The target is a phage gp6-like head-tail connector protein from Clostridium. Its site is mostly helical, with hydrophobic side chains lying among polar ones and loops along the edges.

Target sequence: MNDEELLKEVREYLRANEEDNQEIQSLINAAKAILTKSGAKEDIENPQYVLCIKLITSQFYEKRMPASSNVNKSFVLSLNSLITQLSR

Starting nanobody: QVQLQESGGGLVQPGGSLRLSCAASGFPLIDYTMYWVRQAPGEGREWVSVIVDSRGTTYYADSVKGRFTIARDNVKNTLYLLMDSLKSDDTAVYYCAAFRLSIRRFTASEHWGQGTQVTVSS

In silico complex, binder last:
């Protein structure tokens, strides 16, 4: 997988149009930085790393306010599972 | 108790400047990825800027790049958004948010403020 393919996969995951490519690329870069700060090694060949990128970008890209006490439970559960697999 | 409180919004003319503040209590900002989002009337939420790590790695939405600056003061435990060259399109409620992911602690958490209104009009 290369960076262009990653952008396409993330855009499809977000159900977004190509007009948003620049915004999505910026969010991918932010997600990579967040994962690096969290202790993950960047590895776009790892499907679980790519899923973390998709999940984090979706949190920024989503245009609805989350409730203050309710982080999306599916997001948290998926991220917790992936965190365990990325820790090395 | 964890809390984020935004302030510094107001009415400003086009071309003007404004500084938003986001004071955090109950947690140290340096442990979190901090970011600003905004929501204009009748529109969805739009991310504005992110500051990720202790070295101050920053990212900006294309619409604000070159005009807005995100900054963090770890002594005051406060996040800032410095807004220059304001346009009517910048009119929105601005929210700060804190996100933490710790692979070693197996945790993810997110906190939100209640927002501050910025209105840019002549």

Every structure and binding outcome here comes from computation, not experiment. Numbering is sequential along each chain, with no antibody scheme applied.

In the starting design, our first baseline, CDR1 and CDR2 cover target N29, A30, A33, I34, K37 and F60. CDR3 extends across target I34 and S38 to F75, L79 and I83, while framework R45 and W47 hydrogen-bond to target K63 and E23, respectively.

Y35W/Y59L ranks lower than the baseline. Y35 in CDR1 rests against target F60, and Y59 in CDR2 lies over target N29 and A30. The variant has no reliable pose, so either extra bulk at 35 or the missing ring at 59 could be responsible.

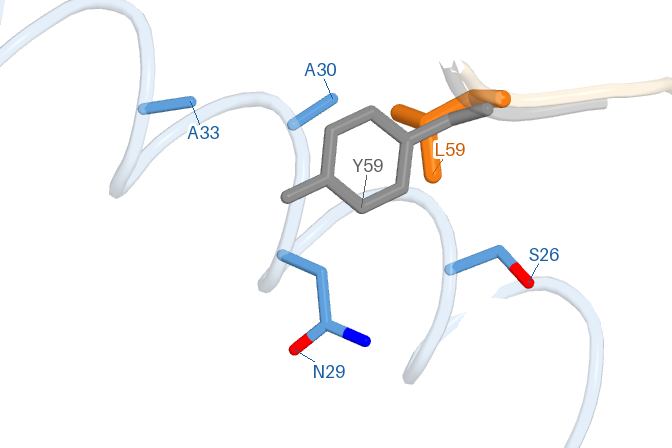
Y59L beside target S26, N29, A30 and A33, with the old side chain gray, the new one orange and target residues blue. Each close-up shows one of several predicted models, with close polar atoms joined by dashes; only those that persist from model to model count as bonds in the text.

V52Y is expected to hurt. The valine meets target A33 and I34 while its backbone hydrogen-bonds to target K37. With tyrosine the placement becomes uncertain, perhaps because a ring needs more room than this helix face allows.

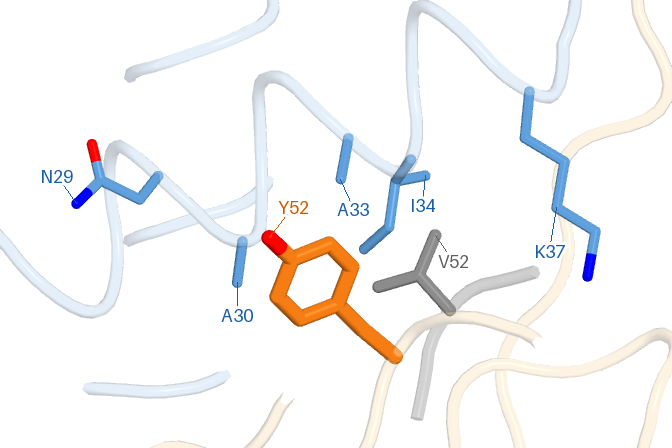
V52Y with target N29, A30, A33, I34 and K37.

With M34N, computed binding goes down. Binder M34 has no steady target contact, so contacts do not explain the loss or the uncertain pose. This position usually points into the nanobody core, where asparagine might support CDR1 poorly.

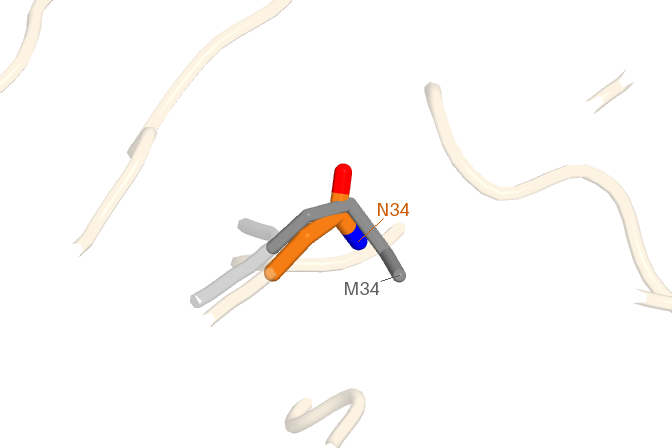
M34N, with no target residue close enough to draw.

I30Q/Y59D ranks worse. I30 bonds to target K37 through its backbone, which glutamine could in principle also do, whereas aspartate replaces the ring over target N29 and A30 with a short, charged group. That looks the harsher change, but the variant cannot be placed reliably and neither substitution is isolated.

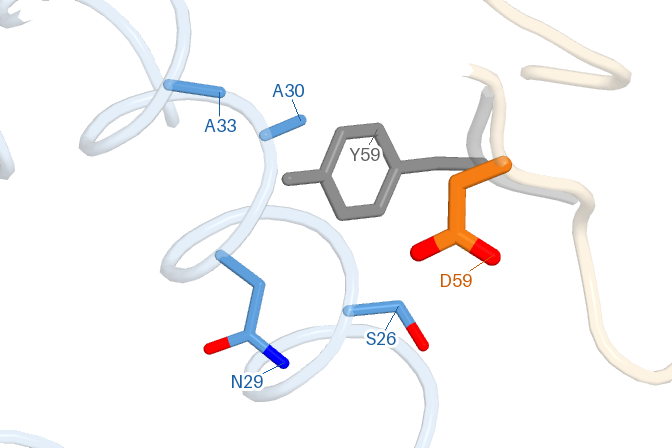
Y59D laid onto the baseline pose, near target S26, N29, A30 and A33.

F99L/R104K gives a large predicted gain and becomes the baseline. In CDR3, F99 contacted target I34 and F75, and leucine keeps the I34 contact. Neither arginine nor lysine at 104 steadily touches the target. A smaller hydrophobic residue at 99 may let the loop settle better, though the gain belongs to the pair.

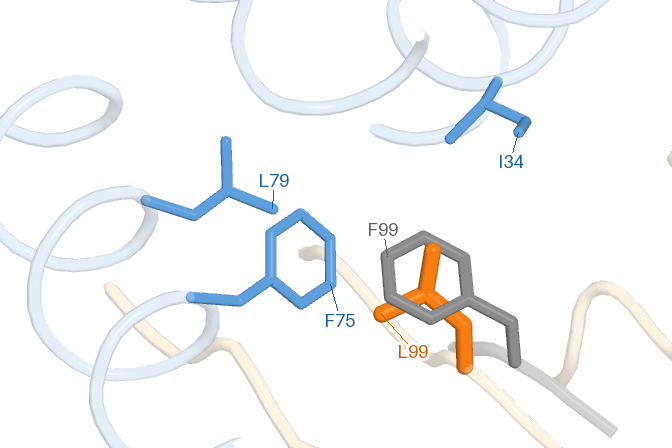
F99L with target I34, F75 and L79.

D31Y/E110M ranks far lower than this new baseline. D31 only grazes target K37, but E110 hydrogen-bonds to target Q59 and leans on target F75. Methionine cannot reproduce that polar bond, and tyrosine adds bulk to CDR1; either might explain why no convincing pose emerges.

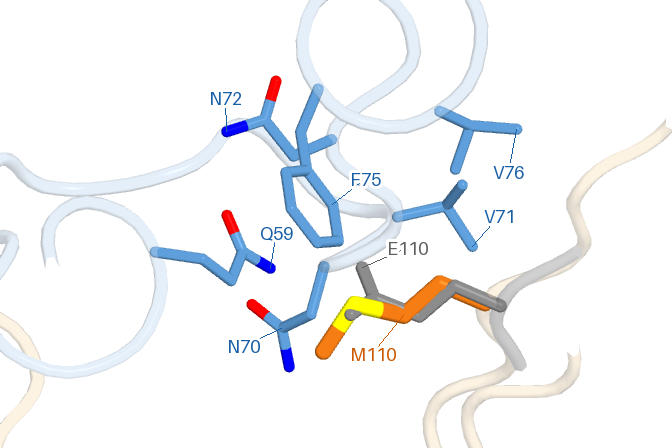
E110M laid onto the baseline pose, near target Q59, N70, V71, N72, F75 and V76.

F106L/A108V ranks higher, and both substitutions are carried forward. A108 touched target L79 and N80; valine keeps these and also reaches target V76 and I83. Meanwhile L106 only brushes the helix where F106 lay against target T84 and S87. Fuller hydrophobic packing at 108 plausibly outweighs the lighter contact at 106.

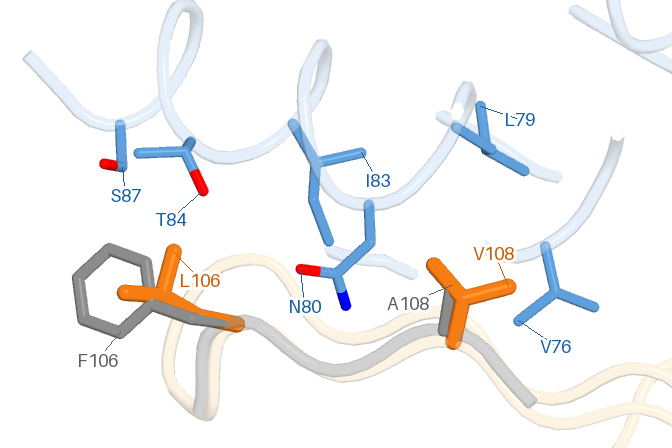
F106L/A108V along target V76, L79, N80, I83, T84 and S87.

Y32N/T33L brings a large predicted loss. Y32 has only a glancing contact with target K37, while T33 sits directly against target I34. Leucine may crowd that spot, or removing the aromatic ring may unsettle CDR1, but there is no dependable pose to distinguish these ideas.

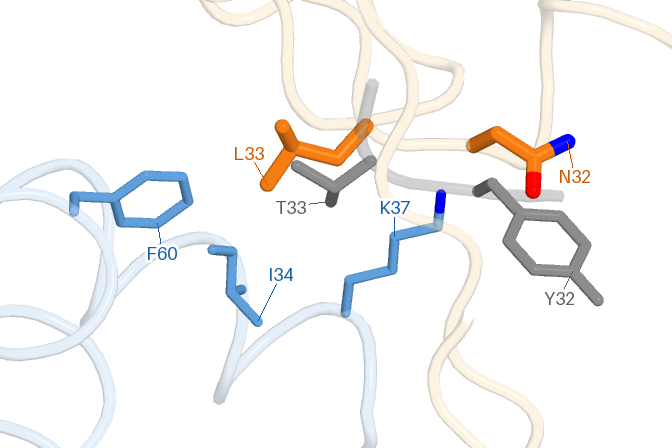
Y32N/T33L with target I34, K37 and F60.

For D53K/L101Y, computed binding goes down sharply. L101 fits among target I34, S38 and L79, where tyrosine may be too large. D53 lies at the edge of target K37, so lysine would bring like charges together. Both are inferences, since the variant's placement is unresolved.

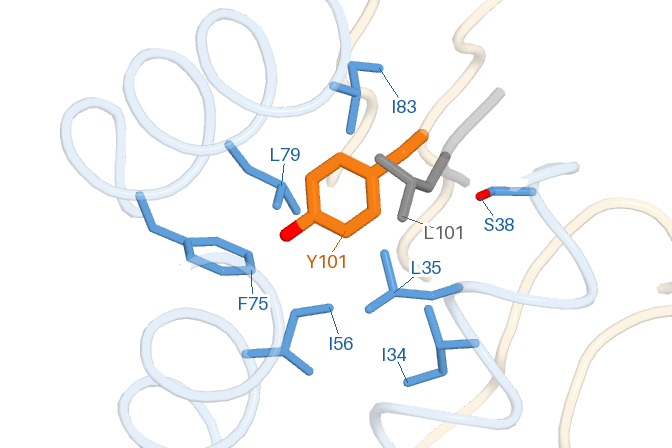
L101Y laid onto the baseline pose, among target I34, L35, S38, I56, F75, L79 and I83.

V52W/E110N ranks far worse. In the baseline, V52 nestles against target A33, I34 and K37, and E110 hydrogen-bonds to target Q59 and the backbone of target N72. No reliable pose remains. Tryptophan may overfill the space at 52, as tyrosine seemed to, and the shorter, neutral asparagine may miss glutamate's partners.

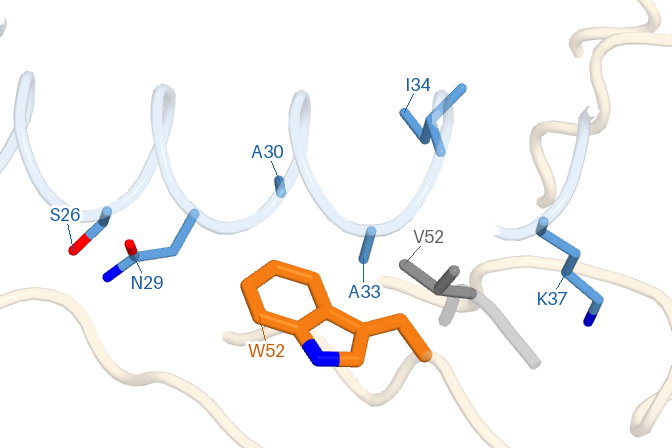
V52W with target S26, N29, A30, A33, I34 and K37.

I103M is expected to help and joins the baseline. Both residues make a backbone-to-backbone hydrogen bond with target S38 and contact target S38, G39, A40, I83, L86 and S87. The unchanged partners do not explain the gain, although a flexible, unbranched side chain might fit the same hollow more comfortably.

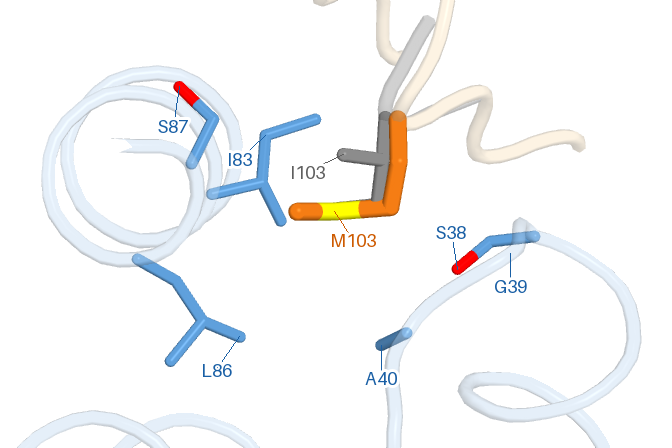
I103M among target S38, G39, A40, I83, L86 and S87.

T33V/Y35L ranks much lower. T33 meets target I34 and Y35 meets target F60, and the variant has no trustworthy pose. Valine preserves threonine's shape without its hydroxyl, while leucine gives up an aromatic contact. Hydrophobicity alone appears insufficient for this pair.

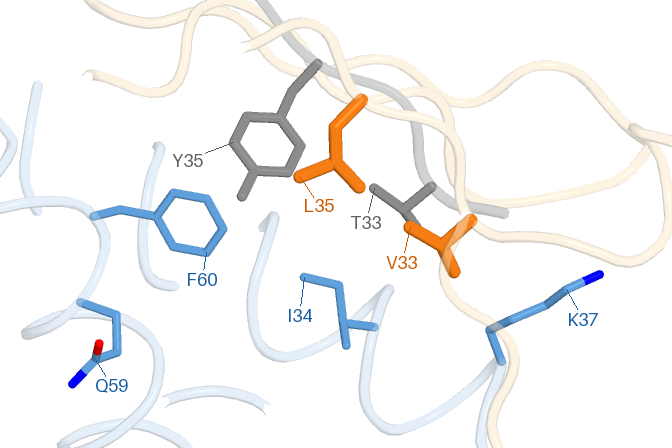
T33V/Y35L with target I34, K37, Q59 and F60.

S102T/L106I produces a large predicted loss. T102 loses serine's faint contact with target S38 and I83. I106 engages target N80 and T84 more closely than leucine did, adding a backbone hydrogen bond to N80, and binder L101 now reaches target I83. However, L99 leaves target F75, V108 leaves target I83, and E110 loses its bond to target N72. The new β-branched residues may shift CDR3, trading contacts along the loop for local ones.

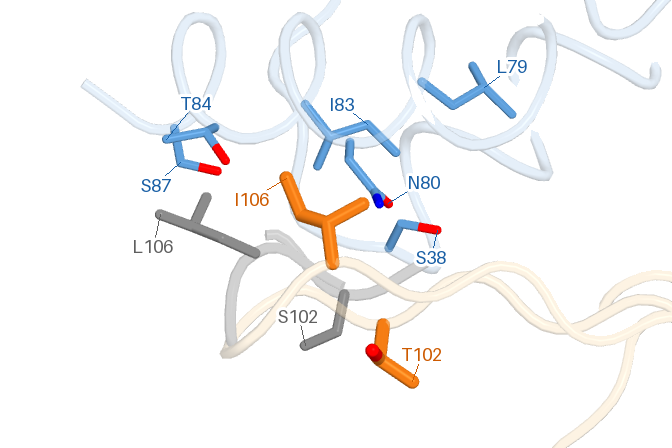
S102T/L106I with target S38, L79, N80, I83, T84 and S87.

Y32W/V50Y is expected to hurt considerably. V50 sits against target F60, which binder Y35 also contacts, while Y32 just skims target K37. Both substitutions add bulk, and the pose becomes uncertain. Crowding around target F60 is a reasonable guess, though tryptophan could contribute.

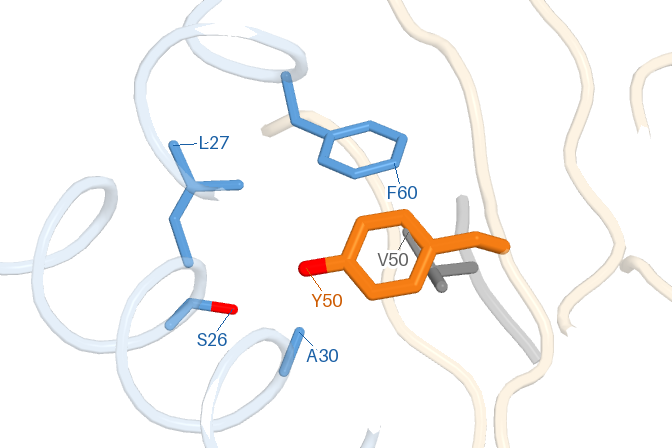
V50Y with target S26, L27, A30 and F60.

With Y59F/L99H, computed binding drops steeply. Baseline Y59 covers target N29, A30 and A33 and hydrogen-bonds to the N29 backbone, a bond phenylalanine's side chain cannot make. Histidine puts a polar ring where L99 meets target I34 and F75. Either could account for the lack of a well-defined pose.

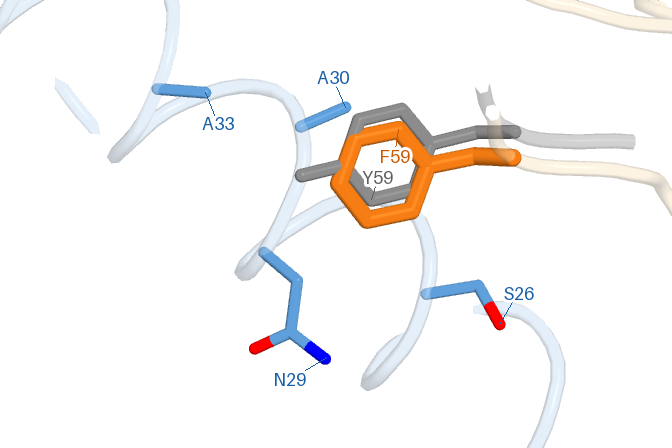
Y59F beside target S26, N29, A30 and A33.

Y35H on its own ranks far worse. Tyrosine lies against target F60, and with histidine the complex can no longer be modelled with confidence. The smaller, more polar ring probably covers that phenylalanine poorly. Since the variants carrying tryptophan or leucine here also lose, tyrosine's particular size and shape may matter.

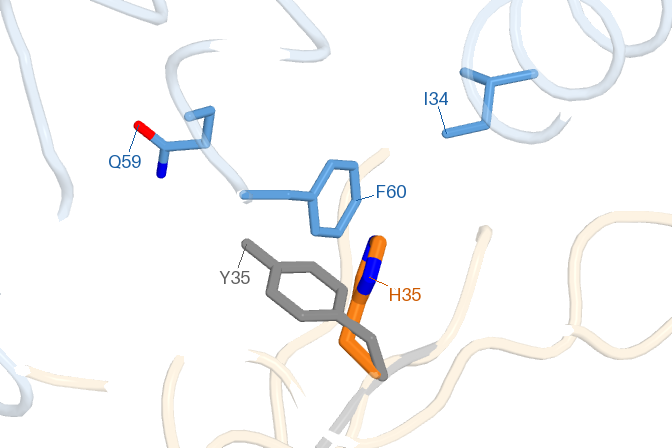
Y35H laid onto the baseline pose, near target I34, Q59 and F60.

S102D/L106V ranks about level with the baseline, which stays in place. Aspartate grazes target S38 and I83 as serine did, and valine turns leucine's light touch into packing against target I83 and T84. Valine is β-branched too, so branching at 106 alone is unlikely to explain the S102T/L106I result.

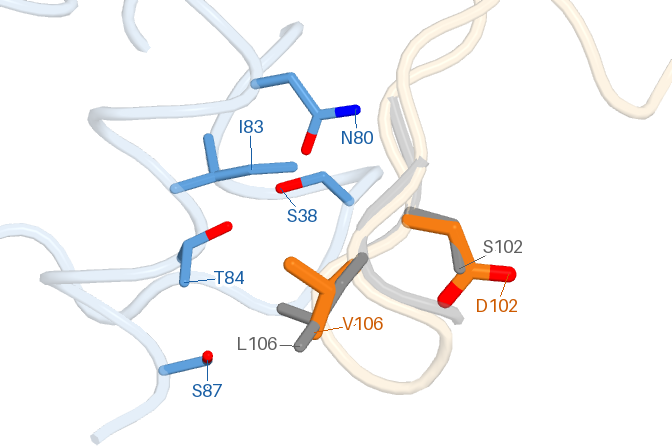
S102D/L106V with target S38, N80, I83, T84 and S87.

The best design overall carries F99L/I103M/R104K/F106L/A108V, all in CDR3. It ranks far higher than the start and has a confidently predicted interface.

Final sequence: QVQLQESGGGLVQPGGSLRLSCAASGFPLIDYTMYWVRQAPGEGREWVSVIVDSRGTTYYADSVKGRFTIARDNVKNTLYLLMDSLKSDDTAVYYCAALRLSMKRLTVSEHWGQGTQVTVSS

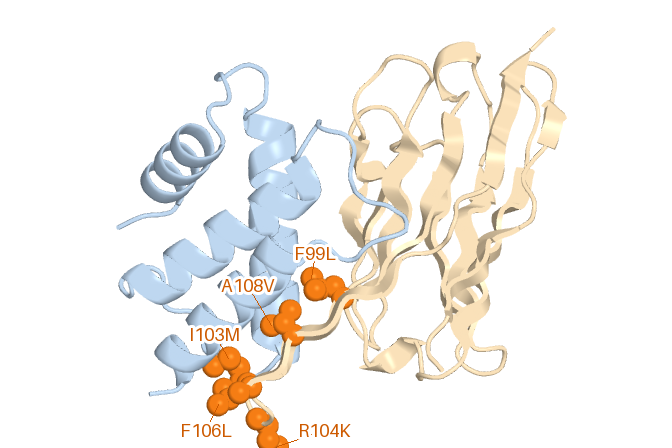
The whole final complex, with the target pale blue, the binder pale orange and side chains that differ from the start as orange spheres.

Against this target, the predictions favor a CDR3 that presents medium-sized, nonaromatic hydrophobic side chains: L99 on target I34 and F75, L101 between target I34 and L79, M103 between the target's S38–A40 stretch and its I83, L86 and S87, and V108 against target V76, L79 and I83. Backbone hydrogen bonds from 103 and 108 to target S38 and N80 accompany this packing, and E110 supplies polar links to target Q59 and N72.

Elsewhere they favor keeping Y35 against target F60, Y59 over target N29 and A30, and compact residues at binder 33, 50 and 52. Framework R45, W47, D62 and W112 extend the modelled interface but were never varied. Binder 102, 104 and 106 accept some substitutions, though not every combination.

The clearest things to avoid, each tested alone, are tyrosine at binder 52, histidine at 35 and asparagine at 34. Paired substitutions also argue, less directly, against extra bulk at 33, 50 or 101, a polar ring at 99, and replacing Y59 or E110.